The target is a DUF1330 domain-containing protein from Rhodobacterales.

Target sequence: MPNETTPKGYWVAHVDVNDMERYQAYIKAARPVLEEYEAKFLIRGGEREVREGAFKARTVVLEFKDFETAKACYDSVAYQNAKAFRDLVSTGDMHIIEGYGG

Starting nanobody, numbered sequentially rather than by an antibody scheme: QVQLVESGGGLVQPGGSLRLSCAASGFTPSIIIMNWVRQPPGKGLEWVSGIGLSSPLSVYADSVEGRFTIIRDNDKKMVYLQMTSLKTEDTAVYYCAKDTIGYEGGIKITERHEGQGTQVTVSS

Co-folded model of the target and the binder:
């Protein structure tokens, strides 16, 4: 029998980092939480070209097992503690999205 | 008035240890993050370690992980940096920095207060 595939969950963020040196605290704090939830970086500040609209400078895309896992990670006490470090030195737009199954 | 006072710096040989101290008093209960940052000779500021005062989460730069420990003492309202296995590249002025996040009318306001620093010199 074919296995049914659950759609993945995603964090999609656009972030302006005001102080990259201090942003390292967020990166270090978030790493073990993201690992616990088995998050996978698909995009991590790669080169980009804006064609239309306006976007903050840095794009990050993380993939999770499913939408509920992506939400659980964001809502966890551990991640929210790490996010305090990010909030000090960055502004961002972020949403959690269910992936396309087909 | 916020005041941050670092102490404990000095001259040590490579492989030695030092413990830096920072008074973290006088703050209201908001989201407060305490950091150690350093400035090596002729270079810019480099983040070393951070700890949340409301949350015991501690984090370290890769260059010091496993050698330095940030410690919070809530009773004395002190933050420490225990440094071991010191290397010559750890030579720097070390600053304690407090960061707060507050909201005024729904607008995020961030503030940072730094002390005057304490010199750490690692030399043969």
């Amino acid at each position: 029998m074919p296995n049914e595939t659950t759609p993945k969950g995603y964090w999609v963020a656009h972030v302006d980092v005001n102080d990259m040196e201090r942003y390292q605290a967020y990166i270090k704090a978030a790493r073990p939480v993201l690992e616990e939830y088995e998050a996978k970086f698909l995009i991590r500040g790669g080169e980009r070209e804006v064609r239309e609209g306006a976007f903050k400078a840095r794009t990050v895309v993380l993939e999770f097992k499913d939408f509920e896992t992506a939400k659980a990670c964001y809502d966890s006490v551990a991640y929210q503690n790490a996010k305090a470090f990010r909030d000090l030195v960055s502004t961002g737009d972020m949403h959690i999205i269910e992936g396309y199954g087909g | 008035q916020v005041q941050l006072v670092e102490s404990g710096g000095g001259l040590v040989q490579p492989g030695g240890s030092l413990r830096l101290s920072c008074a973290a008093s006088g703050f209201t209960p908001s989201i407060i993050i305490m950091n150690w940052v350093r400035q090596p000779p002729g270079k810019g500021l480099e983040w070393v370690s951070g700890i949340g005062l409301s949350s015991p989460l501690s984090v370290y730069a890769d260059s010091v992980e496993g050698r330095f420990t940030i410690i919070r003492d809530n009773d004395k309202k002190m933050v420490y940096l225990q440094m071991t296995s010191l290397k010559t590249e750890d030579t720097a002025v070390y600053y304690c920095a407090k960061d707060t996040i507050g909201y005024e009318g729904g607008i995020k306001i961030t503030e940072r207060h730094e002390g005057q620093g304490t010199q750490v010199t690692v030399s043969s």

All structures and binding outcomes here are computed predictions, not measurements.

## Candidate 1: N35I

Is the N35I nanobody predicted to bind more strongly?

Result: No, it is predicted to bind more weakly. The binder's N35 has no steady target contact, yet with branched, nonpolar isoleucine there, the complex cannot be modelled reliably. The contacts do not explain why.

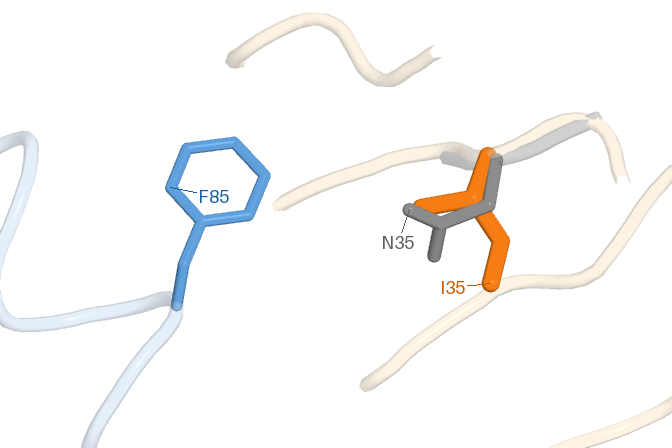
N35I laid onto the earlier pose near target F85, with the old side chain gray, the new one orange and the target residue blue. Here and below, any dashes link polar atoms that lie close in one sampled model; the text follows the consensus of the predictions, so the two can differ.

## Candidate 2: N35M and D99I

Are N35M and D99I worth making together?

Result: Probably not; binding is predicted to fall. The binder's D99 rests against target L88, which might seem to invite isoleucine, but the pair yields no dependable binding pose. Either change could be responsible.

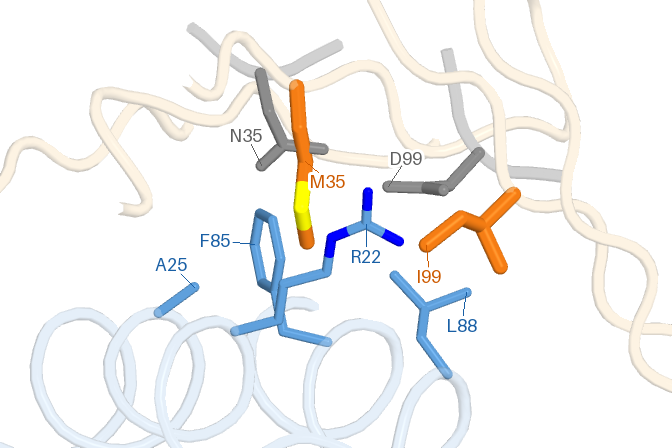
N35M and D99I with target R22, A25, F85 and L88.

## Candidate 3: S30G

Does S30G reduce binding?

Result: No, it greatly increases predicted binding, making this the best design so far. Neither serine nor glycine here holds a steady target contact. Elsewhere, the binder's W47 trades target E21 for R22, and its V59 leaves target A29. Glycine may allow a more favorable loop shape, but the contacts alone do not explain the gain.

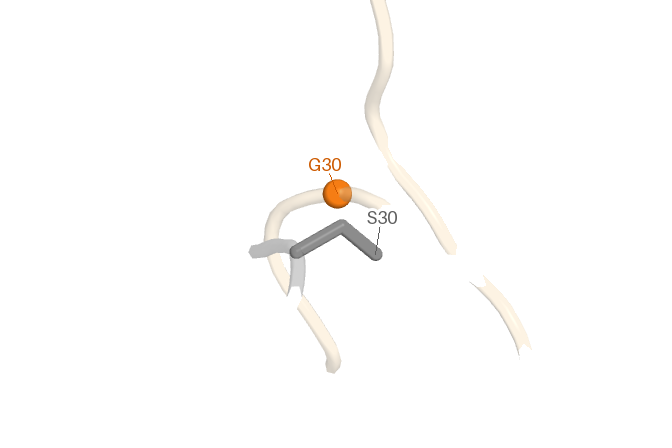
S30G with the old binder laid onto the new pose and no target residue near enough to draw.

## Candidate 4: L57Y

Is the L57Y variant a stronger binder than the best design so far?

Result: No, it is predicted to be weaker. The binder's L57 nestles against target A29, N81, A82 and F85, whereas tyrosine keeps only N81. The larger ring probably fits this helical surface poorly, and new contacts from binder V59 and Y60 do not compensate.

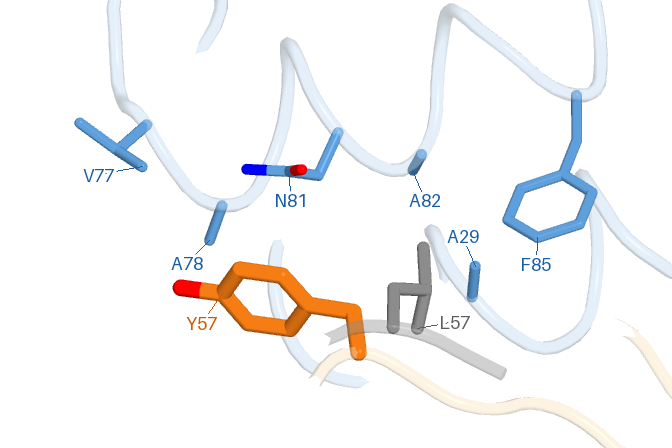
L57Y with target residues including A29, N81, A82 and F85.

## Candidate 5: I101Q

What does I101Q do to binding?

Result: Predicted binding is severely impaired. The binder's I101 lies against target D87 and L88, and with glutamine no convincing complex emerges. A polar amide is probably a poor substitute for hydrocarbon next to that leucine.

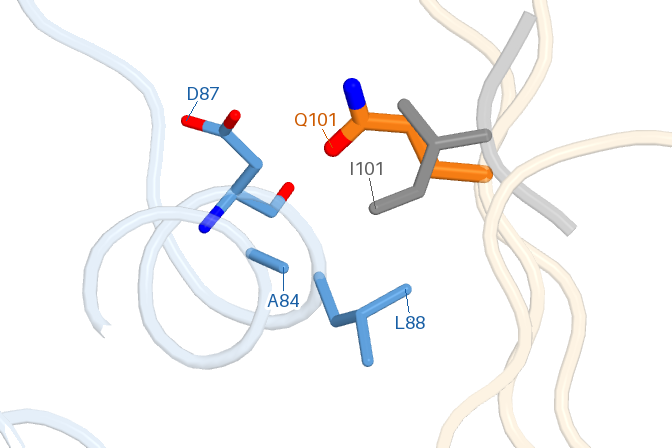
I101Q with target A84, D87 and L88.

## Candidate 6: G52L, K108N and T110I

Are G52L, K108N and T110I likely to hurt the interaction?

Result: No, they are predicted to help, and all three carry forward. In the binder, G52 only grazes target F85, while L52 sits against both N81 and F85. Likewise, I110 settles onto target L88, which T110 merely brushes.

Binder N108 keeps lysine's hydrogen bonds to the backbone of target D87 and S90 and also leans on D87. Binder Y103 gains packing against D87 too, while S55 loses its packing against target N81. Better coverage of hydrophobic surface plausibly helps, though no single change can take the credit.

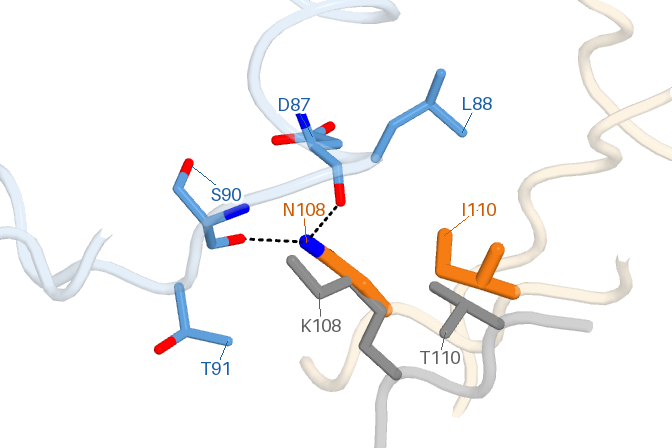
K108N and T110I with target D87, L88, S90 and T91.

## Candidate 7: I33R and L52N

Do I33R and L52N make binding stronger?

Result: No, it is predicted to be far weaker. Binder I33 covers target A84, F85 and L88, with binder L52 sharing F85. After the changes, the nanobody's placement is uncertain, perhaps because charged and polar groups are costly to bury on this greasy patch.

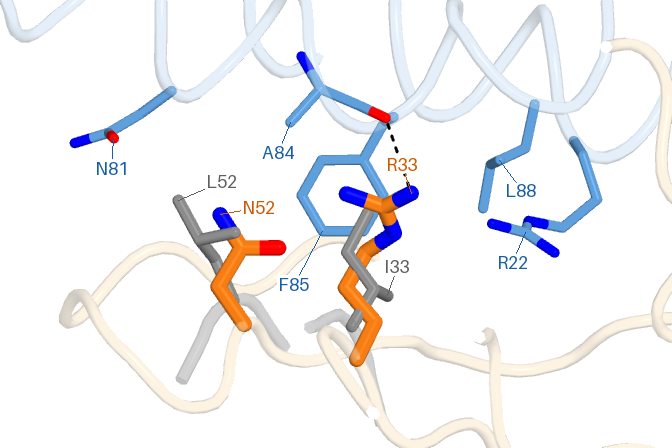
I33R and L52N with target R22, N81, A84, F85 and L88.

## Candidate 8: S54G

Is S54G worth making?

Result: Not for binding; little difference is expected, so serine stays. The binder's S54 only skims target N81, and glycine makes no lasting contact, so there seems little to lose.

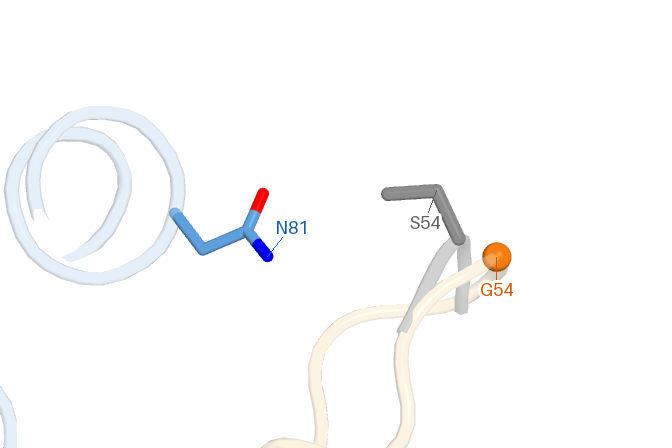
S54G with target N81.

## Candidate 9: V59Y, N108H and R112W

Do V59Y, N108H and R112W reduce binding?

Result: Yes, predicted binding drops sharply. Beforehand, binder V59 touches target A25, A29 and F85, binder N108 bonds to the target backbone, and binder R112 sits near the like-charged target R22. Removing that repulsion sounds useful, but the variant has no trustworthy pose. Crowding by tyrosine at 59 is one possible cause.

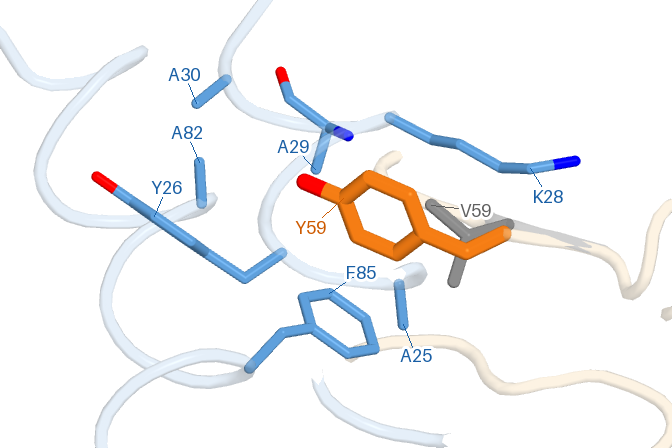
V59Y laid onto the earlier pose, with target residues including A25, A29 and F85.

## Candidate 10: I31V, L57I and Y103N

Do I31V, L57I and Y103N give a stronger binder than the best design so far?

Result: No, a much weaker one is predicted. Binder position 31 grazes target A84 either way, while isoleucine at 57 loses target A29. Asparagine at 103 gives up tyrosine's hydrogen bond and packing with target D87, and binder N108 loses its bonds to the target backbone. The losses around D87 may matter most, although the changes are not tested separately.

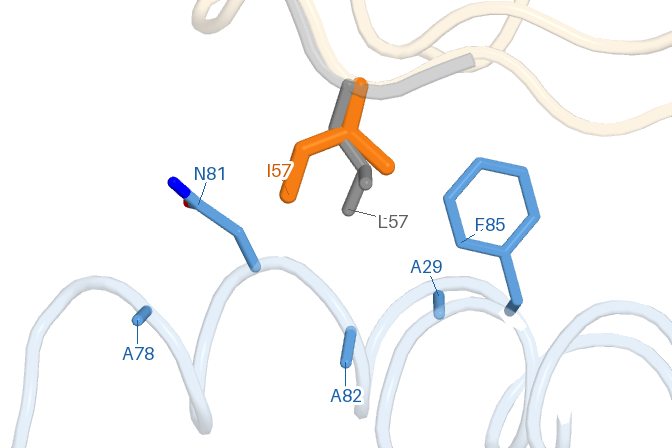
L57I with target A29, A78, N81, A82 and F85.

## Candidate 11: I33E, I51M and L52H

How does binding fare with I33E, I51M and L52H?

Result: It is heavily impaired in the prediction. Binder E33 keeps target L88 but loses A84 and F85. Binder H52 stays on F85 and swaps target N81 for A84, hydrogen bonding to its backbone, while position 51 remains marginal. The pose shifts, rearranging contacts elsewhere. A charge at 33 again seems ill suited to the nonpolar patch, though it does not come alone.

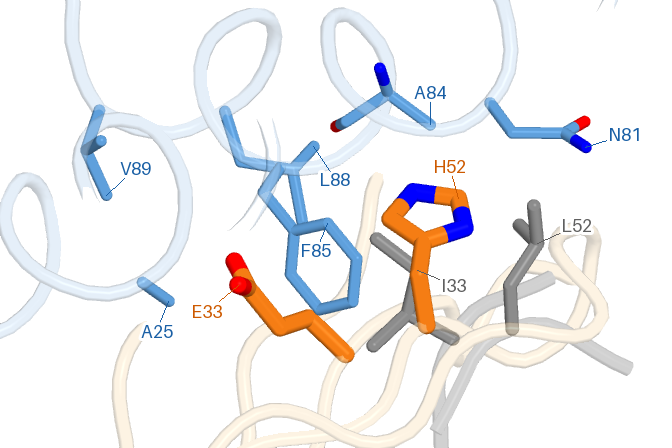
I33E and L52H with target residues including N81, A84, F85 and L88.

## Candidate 12: S55F

Is S55F likely to hurt the interaction?

Result: No, predicted binding stays about the same, and the change is not kept. The binder exchanges a hydrogen bond to target N81 for packing against V77 and N81, apparently an even trade.

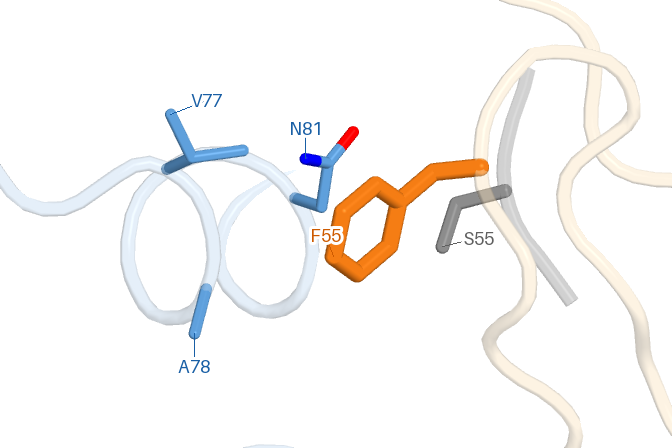
S55F with target V77, A78 and N81.

## Candidate 13: L52H, N108L and I110Y

Is a variant with L52H, N108L and I110Y predicted to bind more strongly?

Result: No, it is expected to bind far more weakly. Binder H52 keeps leucine's partners and adds a hydrogen bond to target N81, and binder Y110 still meets target L88. However, leucine at 108 has no polar side chain and loses the bonds to the target backbone. Binder I101 and Y103 also stop packing against target D87, and binder S55 loses its hydrogen bond. A loosened hold around D87 is a plausible cause.

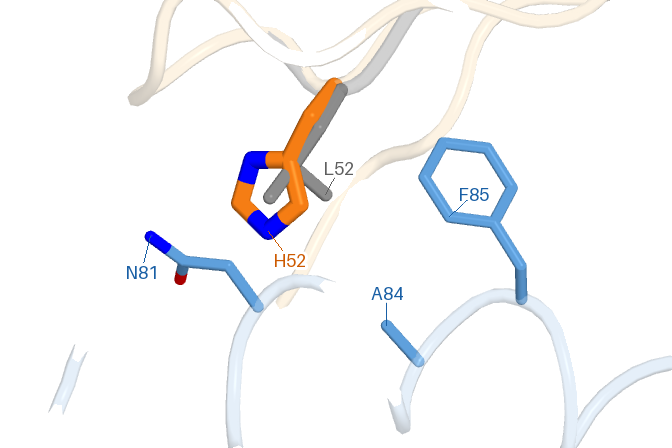
L52H with target N81, A84 and F85.

## Candidate 14: N108H and I109K

Are N108H and I109K worth making?

Result: Probably, yes. A gain in binding is predicted, and this becomes the best design so far. Binder H108 preserves the hydrogen bonds to the backbone of target D87 and S90, still leans on D87, and now reaches T91. Position 109 has no steady contact before or after. Histidine's added reach may explain the gain, but K109 could contribute indirectly.

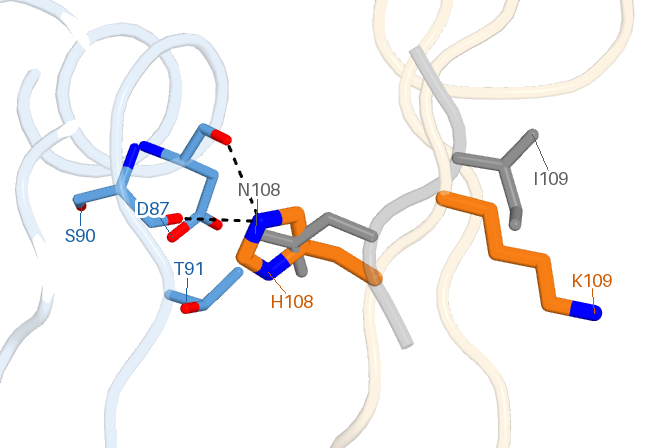
N108H and I109K with target D87, S90 and T91.

## Candidate 15: S54K and I101W

Do S54K and I101W reduce binding?

Result: Yes, a large loss is predicted. Binder K54 finds no stable partner, and W101 keeps target D87 and L88 but loses A84. Binder Y103 lets go of D87, and binder N35 loses a hydrogen bond to target R22, which gains a salt bridge with binder D99. The bulky tryptophan may be disturbing its loop.

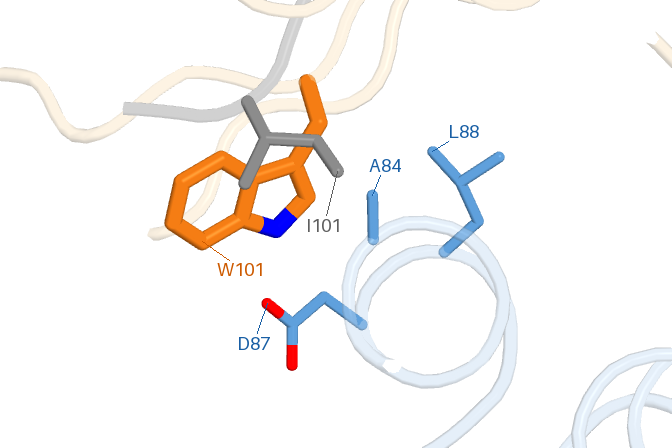
I101W with target A84, D87 and L88.

## Candidate 16: V59F, H108Y and I110Y

Do V59F, H108Y and I110Y beat the best design so far?

Result: No, predicted binding is much weaker. Larger aromatics replace the binder's V59 against target A25 and F85, its H108 against target D87, S90 and T91, and its I110 against target L88. No reliable complex results. Excess bulk is a reasonable guess, but it cannot be pinned on one position.

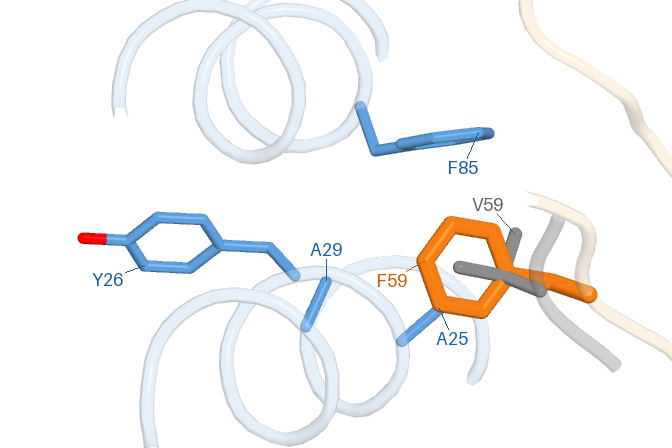
V59F with target A25, Y26, A29 and F85.

## The overall best design

Candidate 14 ranks highest, with predicted binding far better than the start and a confidently modelled interface. Relative to the start, it carries S30G, G52L, K108H, I109K and T110I.

Final sequence: QVQLVESGGGLVQPGGSLRLSCAASGFTPGIIIMNWVRQPPGKGLEWVSGILLSSPLSVYADSVEGRFTIIRDNDKKMVYLQMTSLKTEDTAVYYCAKDTIGYEGGIHKIERHEGQGTQVTVSS

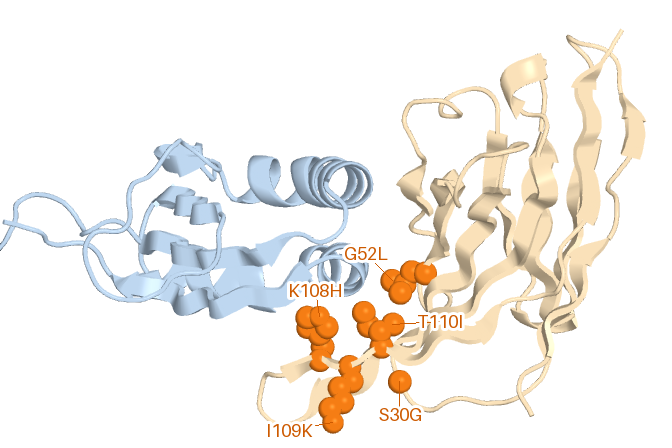
The final complex, with the target pale blue, the binder pale orange and side chains that differ from the start as orange spheres.

## What this target wants

The predictions favor medium-sized aliphatic side chains against the target's helices. Binder I33, L52, L57 and V59 gather around target F85, while binder I33, I101 and I110 cover target L88 alongside binder D99.

Around that core, the favored design has polar partners. Binder position 108 suits a hydrogen bond donor for the backbone of target D87 and S90, with histidine also reaching T91. Binder Y103 bonds to target D87, binder N35 to target R22, and binder D62 and E65 form salt bridges with target K28, a pairing no candidate tests. Glycine is favored at 30 despite making no steady contact, while S54G and S55F make little difference.

The predictions argue directly against N35I, L57Y and I101Q. With less certainty, because the changes come in groups, they also disfavor charge at binder position 33, polar residues at 52, large aromatics at 59, 101 and 110, asparagine at 103, and leucine or tyrosine at 108.